A nanobody against ribosomal protein uL29

The nanobody covered a helical surface of large ribosomal subunit protein uL29, from the Terrabacteria group, where a patch of phenylalanine, methionine and alanine side chains lies beside basic and polar ones. All structures and binding effects described here were predicted by computer, and none was measured at the bench.

Target sequence: MRPQEIRALSDVELQARLRSVQEELFNLRFQMAIGQLQNYNRLTELKRDIARLKTEMRMRELRRQSA

Starting nanobody: QVQLVESGGGSVQAGGSLRLSCAASGVTFSIETMGWFRQAPGKQREFVAAIDIGSGITYYADSVKGRFTITRDNAKNTMYLQMDSLKPEDTAVYYCNAVAQLGPNRYKAYWGQGTQVTVSS

Numbering runs sequentially along each chain rather than by an antibody scheme. Mutations were always in the nanobody, and their contact partners are target residues. Each round was built on and compared with the baseline, the best design up to that point.

The first round made Lys108Leu in CDR3, where the lysine only grazed the target's Met32. Computed against the baseline, the mutation was negative for binding. The variant could not be placed reliably on the target, and so faint an original contact did not explain why.

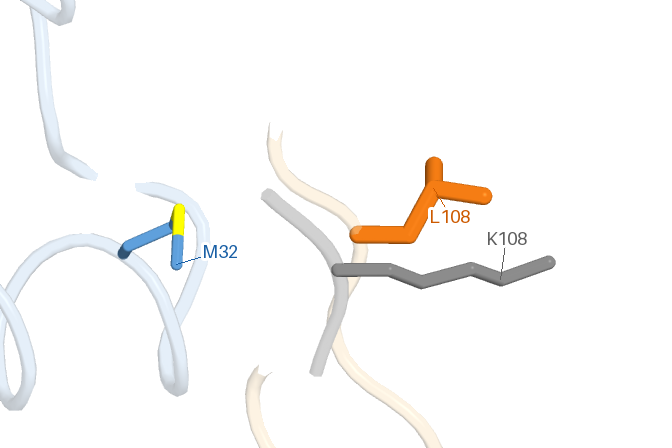
Lys108Leu beside target Met32, with the old side chain gray, the new one orange and target residues blue. Here and below, any dashes link polar atoms that lie close in one sampled model; the text counts only contacts that most of the models share.

Round two tried Tyr107Phe. This CDR3 tyrosine lay against Met32, Tyr40, Leu43 and Lys47 and hydrogen-bonded to Thr44. The mutation seemed to leave predicted affinity about where it was. Phenylalanine kept the packing on Met32, Tyr40 and Leu43, suggesting that the ring mattered more than the hydroxyl in this design.

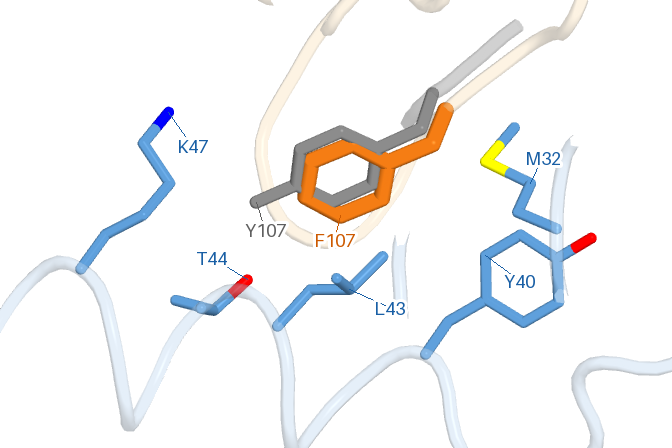
Tyr107Phe with target Met32, Tyr40, Leu43, Thr44 and Lys47.

Next came Tyr59Phe + Asn105Gly. Tyr59, in CDR2, rested on Phe26, while Asn105, in CDR3, hydrogen-bonded to Asn41 and Thr44. At a quick look, the pair appeared to hurt modelled binding. No dependable pose emerged. The missing hydroxyl, the missing amide or a loop loosened by glycine could each have contributed.

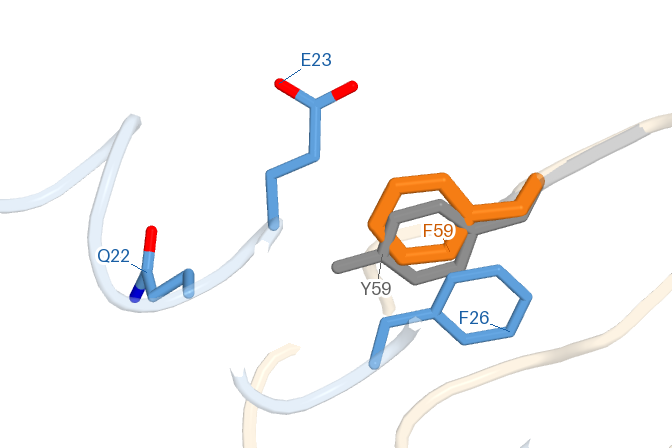
Tyr59Phe, laid onto the earlier design's pose, with target Gln22, Glu23 and Phe26.

Round four combined Asn97Gln + Tyr107Ile, changing a CDR3 residue that brushed Ala33 and the tyrosine lying on Met32, Tyr40 and Leu43. Following these mutations, the nanobody was expected to bind less tightly. Its placement was again uncertain. Branched isoleucine may be a poor substitute for a flat ring, although the longer side chain at 97 could also have been responsible.

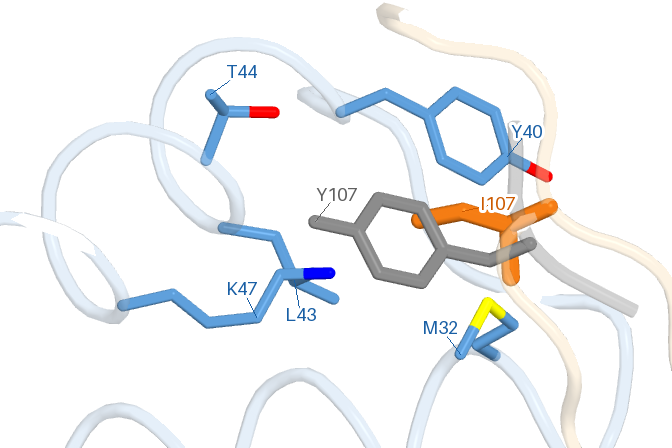
Tyr107Ile with target Met32, Tyr40, Leu43, Thr44 and Lys47.

Val99Ile enlarged a CDR3 side chain that sat against Arg29 and Met32. Predicted binding afterwards was stronger. Isoleucine kept those partners and reached Ala33, which the nanobody's Ala109 stopped packing against. The extra carbon probably filled this hydrophobic spot better, and the variant became the baseline.

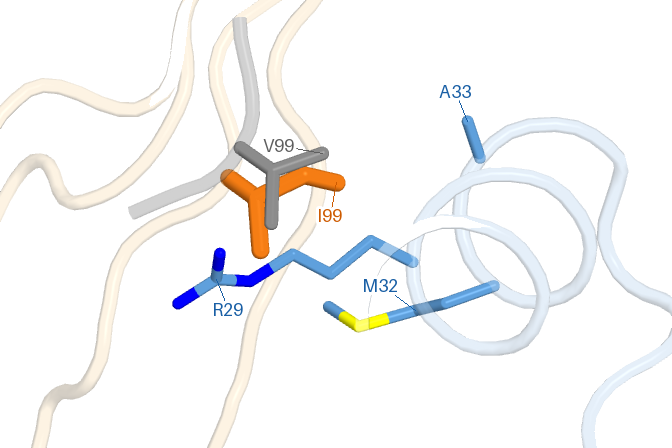
Val99Ile with target Arg29, Met32 and Ala33.

Round six paired Thr33Ser + Lys108Arg. Thr33, in CDR1, hydrogen-bonded to Arg29, and Lys108 was at the fringe of Met32. In silico, the pair raised affinity by a large margin. Yet serine simply leaned on Arg29, arginine remained marginal to Met32, and Ile99 eased off Ala33. The contacts did not account for the gain, and neither mutation could be credited alone. Both were carried forward.

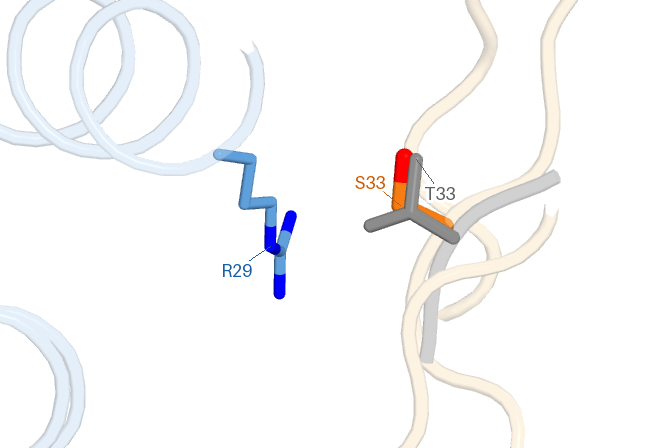
Thr33Ser beside target Arg29.

Gln101Glu put a charge on a CDR3 residue that hydrogen-bonded to Lys47. Relative to the baseline, the computed effect on binding was positive. The contact became a salt bridge, and the nanobody's Tyr107 gained a hydrogen bond to the same lysine. Glutamate has nearly the shape of glutamine, so charge pairing was the likely reason. This became the new baseline.

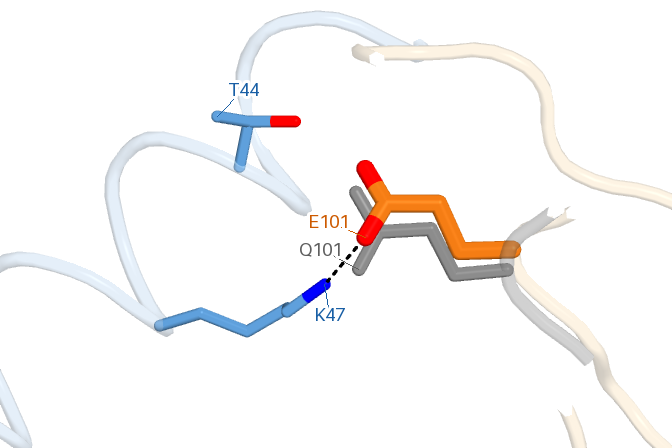
Gln101Glu with target Thr44 and Lys47.

Round eight tested Ser33Tyr, replacing the small CDR1 residue against Arg29. Predicted affinity appeared essentially unchanged. Tyrosine touched Phe26 as well as Arg29, but the nanobody's Ala50 lost its contact with Phe26, so one piece of packing may merely have replaced another. Serine stayed.

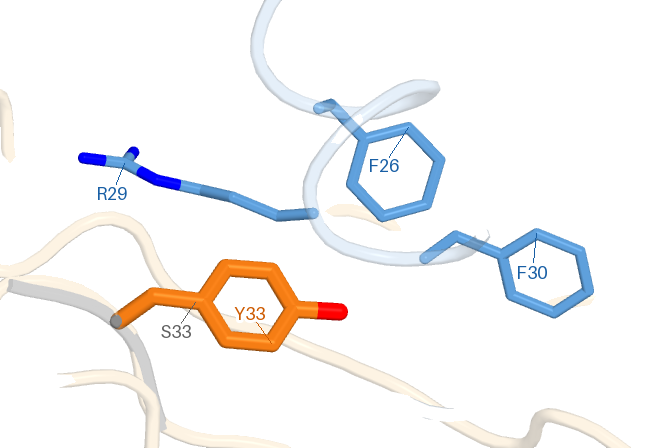
Ser33Tyr with target Phe26, Arg29 and Phe30.

Ser55Asp altered a CDR2 residue that was only just within reach of Lys54. On a first reading of the model, it looked neutral for binding. Aspartate did form a salt bridge with Lys54 and a hydrogen bond to Gln22, but such bonds, if exposed, may barely repay the loss of bound water. It was not adopted.

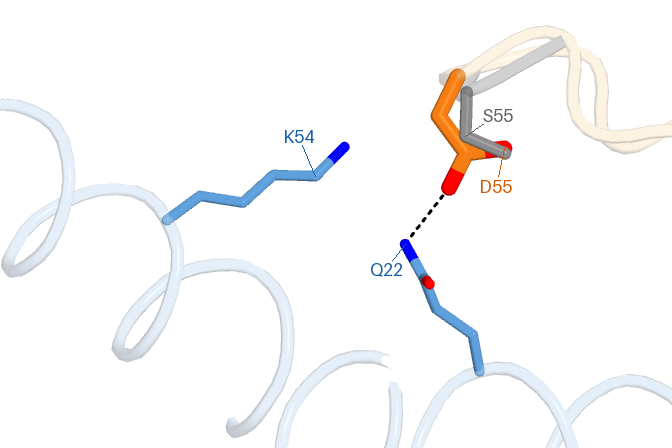
Ser55Asp with target Gln22 and Lys54.

Round ten made Ser33Gln + Ala109Asp. The serine lay on Arg29, and the CDR3 alanine skimmed Met32 and Ala33. With both mutations, the nanobody was predicted to bind about as tightly as the baseline. Glutamine still met Arg29 and aspartate settled against Met32, while Ala50 again left Phe26. Both positions seemed tolerant, unless opposing effects cancelled.

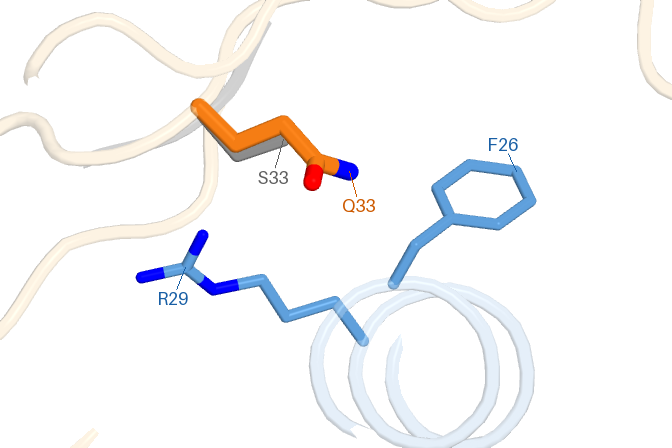
Ser33Gln with target Phe26 and Arg29.

Glu101Pro replaced the glutamate that was salt-bridged to Lys47. Modelled binding after this mutation was far weaker. Proline made no lasting contact with the target, and Tyr107 lost a hydrogen bond to the Thr44 backbone. Besides removing the charge, proline's rigid backbone may have disturbed the CDR3 loop.

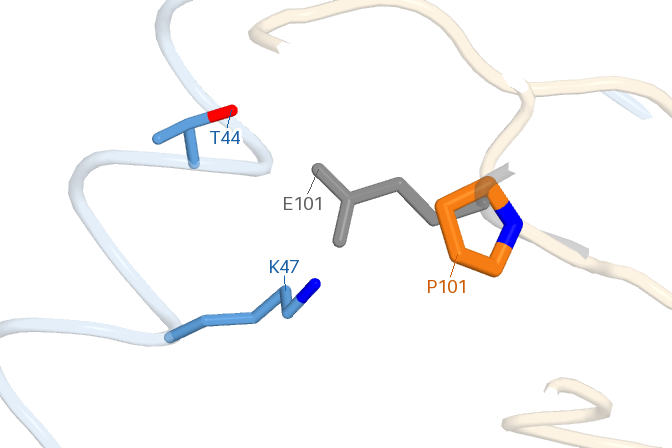
Glu101Pro with target Thr44 and Lys47.

Round twelve tried Glu32Tyr in CDR1, where the glutamate formed salt bridges with Arg29 and Lys47. In the calculation, the mutation lowered affinity sharply. No convincing pose was found. A bulky, neutral ring presumably could not stand in for a carboxylate between positive side chains.

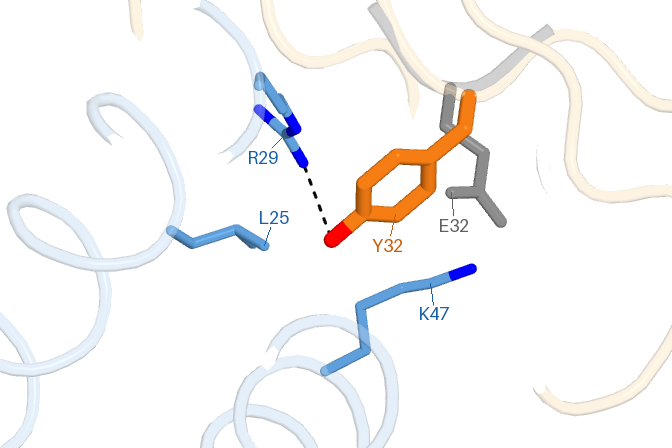
Glu32Tyr with target Leu25, Arg29 and Lys47.

Asp52Ser + Ile57Met followed, both in CDR2. The aspartate was salt-bridged to Arg29, and the isoleucine lay against Gln22. Set against the baseline, the pair was computed to be unfavorable for binding. Methionine preserved the Gln22 contact, whereas serine hardly reached Arg29. The lost salt bridge was the likelier cause, though it was not tested separately.

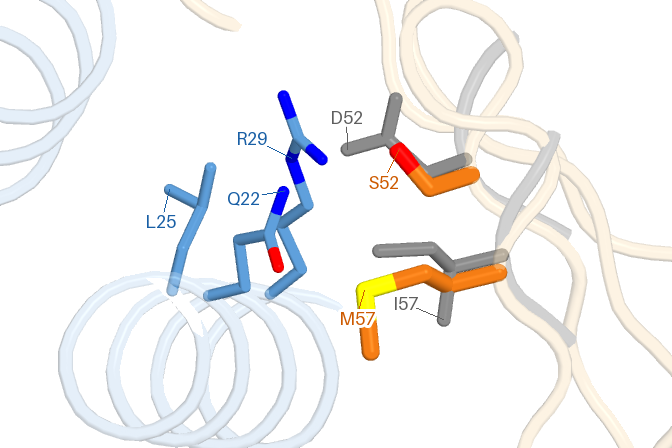
Asp52Ser + Ile57Met with target Gln22, Leu25 and Arg29.

Round fourteen combined Glu32Gln + Tyr107Phe. Glu32 paired with Arg29 and Lys47, and Tyr107 by now hydrogen-bonded to both Thr44 and Lys47 alongside its packing. The mutations appeared to leave predicted affinity much lower. Glutamine made only glancing contact with the basic residues, and phenylalanine packed without hydrogen bonds. Since Tyr107Phe alone had been neutral, suspicion fell on the lost charge at 32, although the hydroxyl might have mattered more in this baseline.

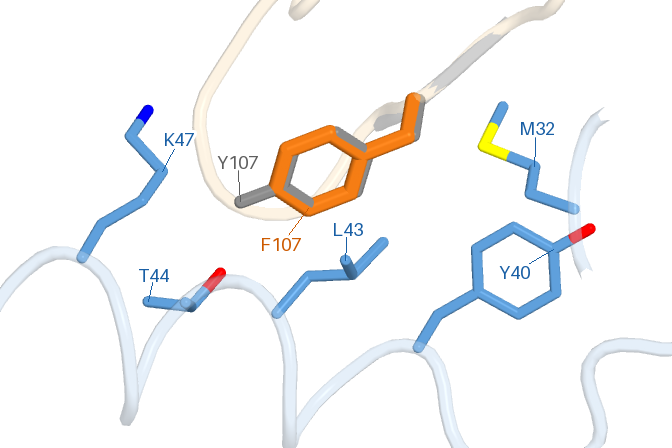
Tyr107Phe with target Met32, Tyr40, Leu43, Thr44 and Lys47.

Ile99Leu + Glu101Arg changed the isoleucine nestled against Arg29, Met32 and Ala33 and the glutamate paired with Lys47. At first glance, the model had the pair hurting binding badly. It could not settle on a pose. Arginine would have brought a positive charge up to Lys47, making repulsion plausible, but this round could not exclude the leucine.

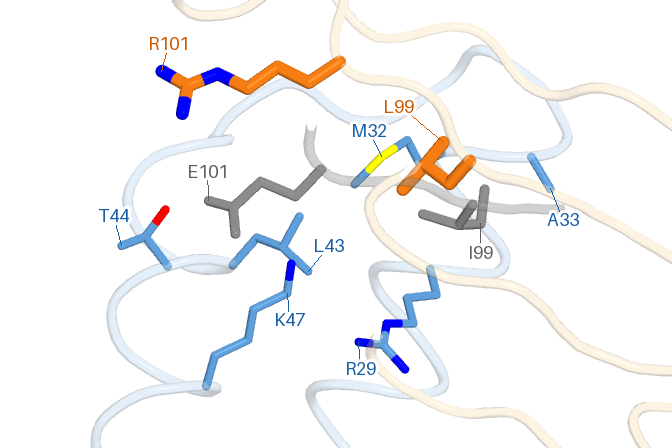
Ile99Leu + Glu101Arg with target Arg29, Met32, Ala33, Leu43, Thr44 and Lys47.

Round sixteen made Ile99Leu + Arg106Tyr, altering the same isoleucine and a CDR3 arginine with no consistent target contact. This variant was expected to bind about as tightly as the baseline. Leucine retained Arg29, Met32 and Ala33, and tyrosine likewise found no steady partner. Leucine thus looked acceptable, pointing to Glu101Arg as the main cause of the previous loss. The baseline stood.

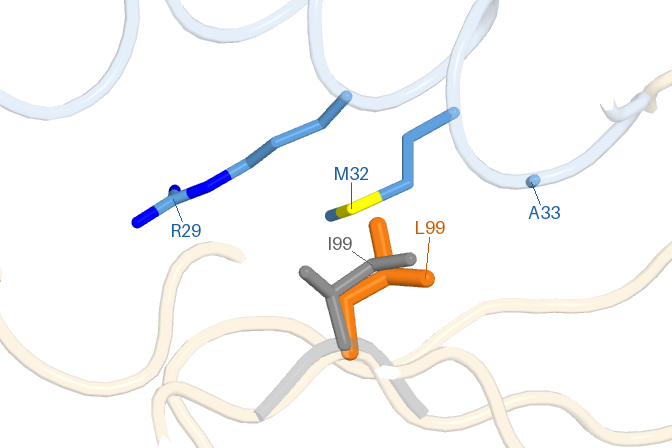
Ile99Leu with target Arg29, Met32 and Ala33.

Tyr59Leu replaced the CDR2 tyrosine that rested on Phe26 and, in this baseline, hydrogen-bonded to the Gln22 backbone. Predicted binding after the mutation was much weaker. Leucine still touched Phe26, but the hydrogen bond was gone and framework Phe47 came away from Phe26. New contacts from the nanobody's Asp52 to Phe26 and Trp111 to the Ala33 backbone apparently did not compensate. The tyrosine's ring and hydroxyl probably helped seat this part of the nanobody.

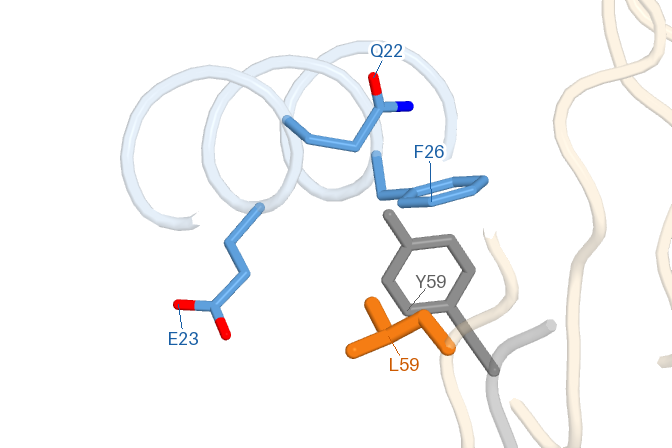
Tyr59Leu with target Gln22, Glu23 and Phe26.

Round eighteen tested Asn105Gln, lengthening the amide that hydrogen-bonded to Asn41 and Thr44. In silico, it did not appreciably alter affinity. Glutamine merely lay against Thr44, and Tyr107 lost its hydrogen bond to Lys47, suggesting that these bonds contributed little overall. Asparagine was retained.

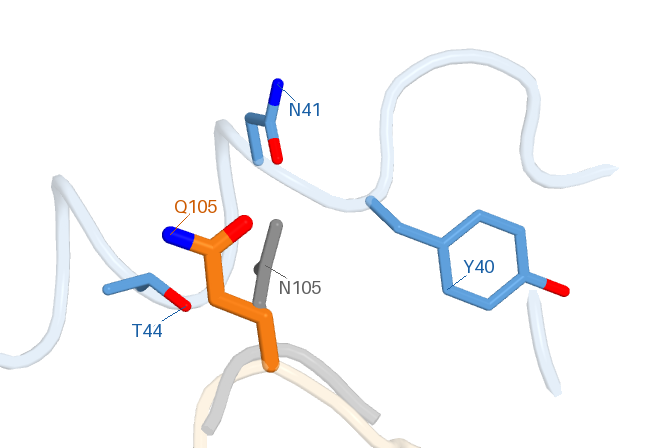
Asn105Gln with target Tyr40, Asn41 and Thr44.

The best design overall was the baseline from round seven, carrying Thr33Ser + Val99Ile + Gln101Glu + Lys108Arg. It was predicted to bind far better than the starting nanobody, and its interface was modelled with confidence.

Final nanobody: QVQLVESGGGSVQAGGSLRLSCAASGVTFSIESMGWFRQAPGKQREFVAAIDIGSGITYYADSVKGRFTITRDNAKNTMYLQMDSLKPEDTAVYYCNAIAELGPNRYRAYWGQGTQVTVSS

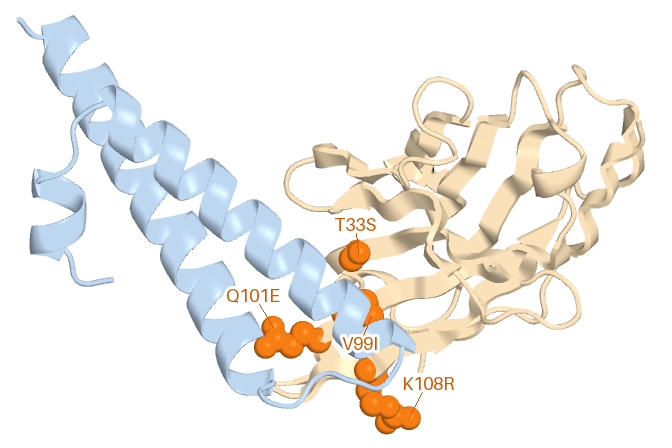
The whole final complex, with the target pale blue, the nanobody pale orange and side chains that differ from the start as orange spheres.

Above all, the predictions favor acidic side chains facing the target's Arg29 and Lys47: glutamate at nanobody positions 32 and 101, and probably aspartate at 52. An added acid facing Lys54 brought no computed benefit. Over the hydrophobic patch they favor isoleucine at 99, with leucine apparently tolerated, an aromatic ring at 107 against Met32, Tyr40 and Leu43, and tyrosine at 59 against Phe26 and the Gln22 backbone. The nanobody's framework residues Phe37, Phe47 and Trp111 completed the cover of Phe26, Phe30 and Ala33, though they were never varied. Serine at 33 and arginine at 108 were favored as a pair, while position 33 also accepted larger residues and 105 took either amide. The predictions argue against neutralizing or reversing the acids around Arg29 and Lys47, against proline at 101, and against leucine at 59 or 108.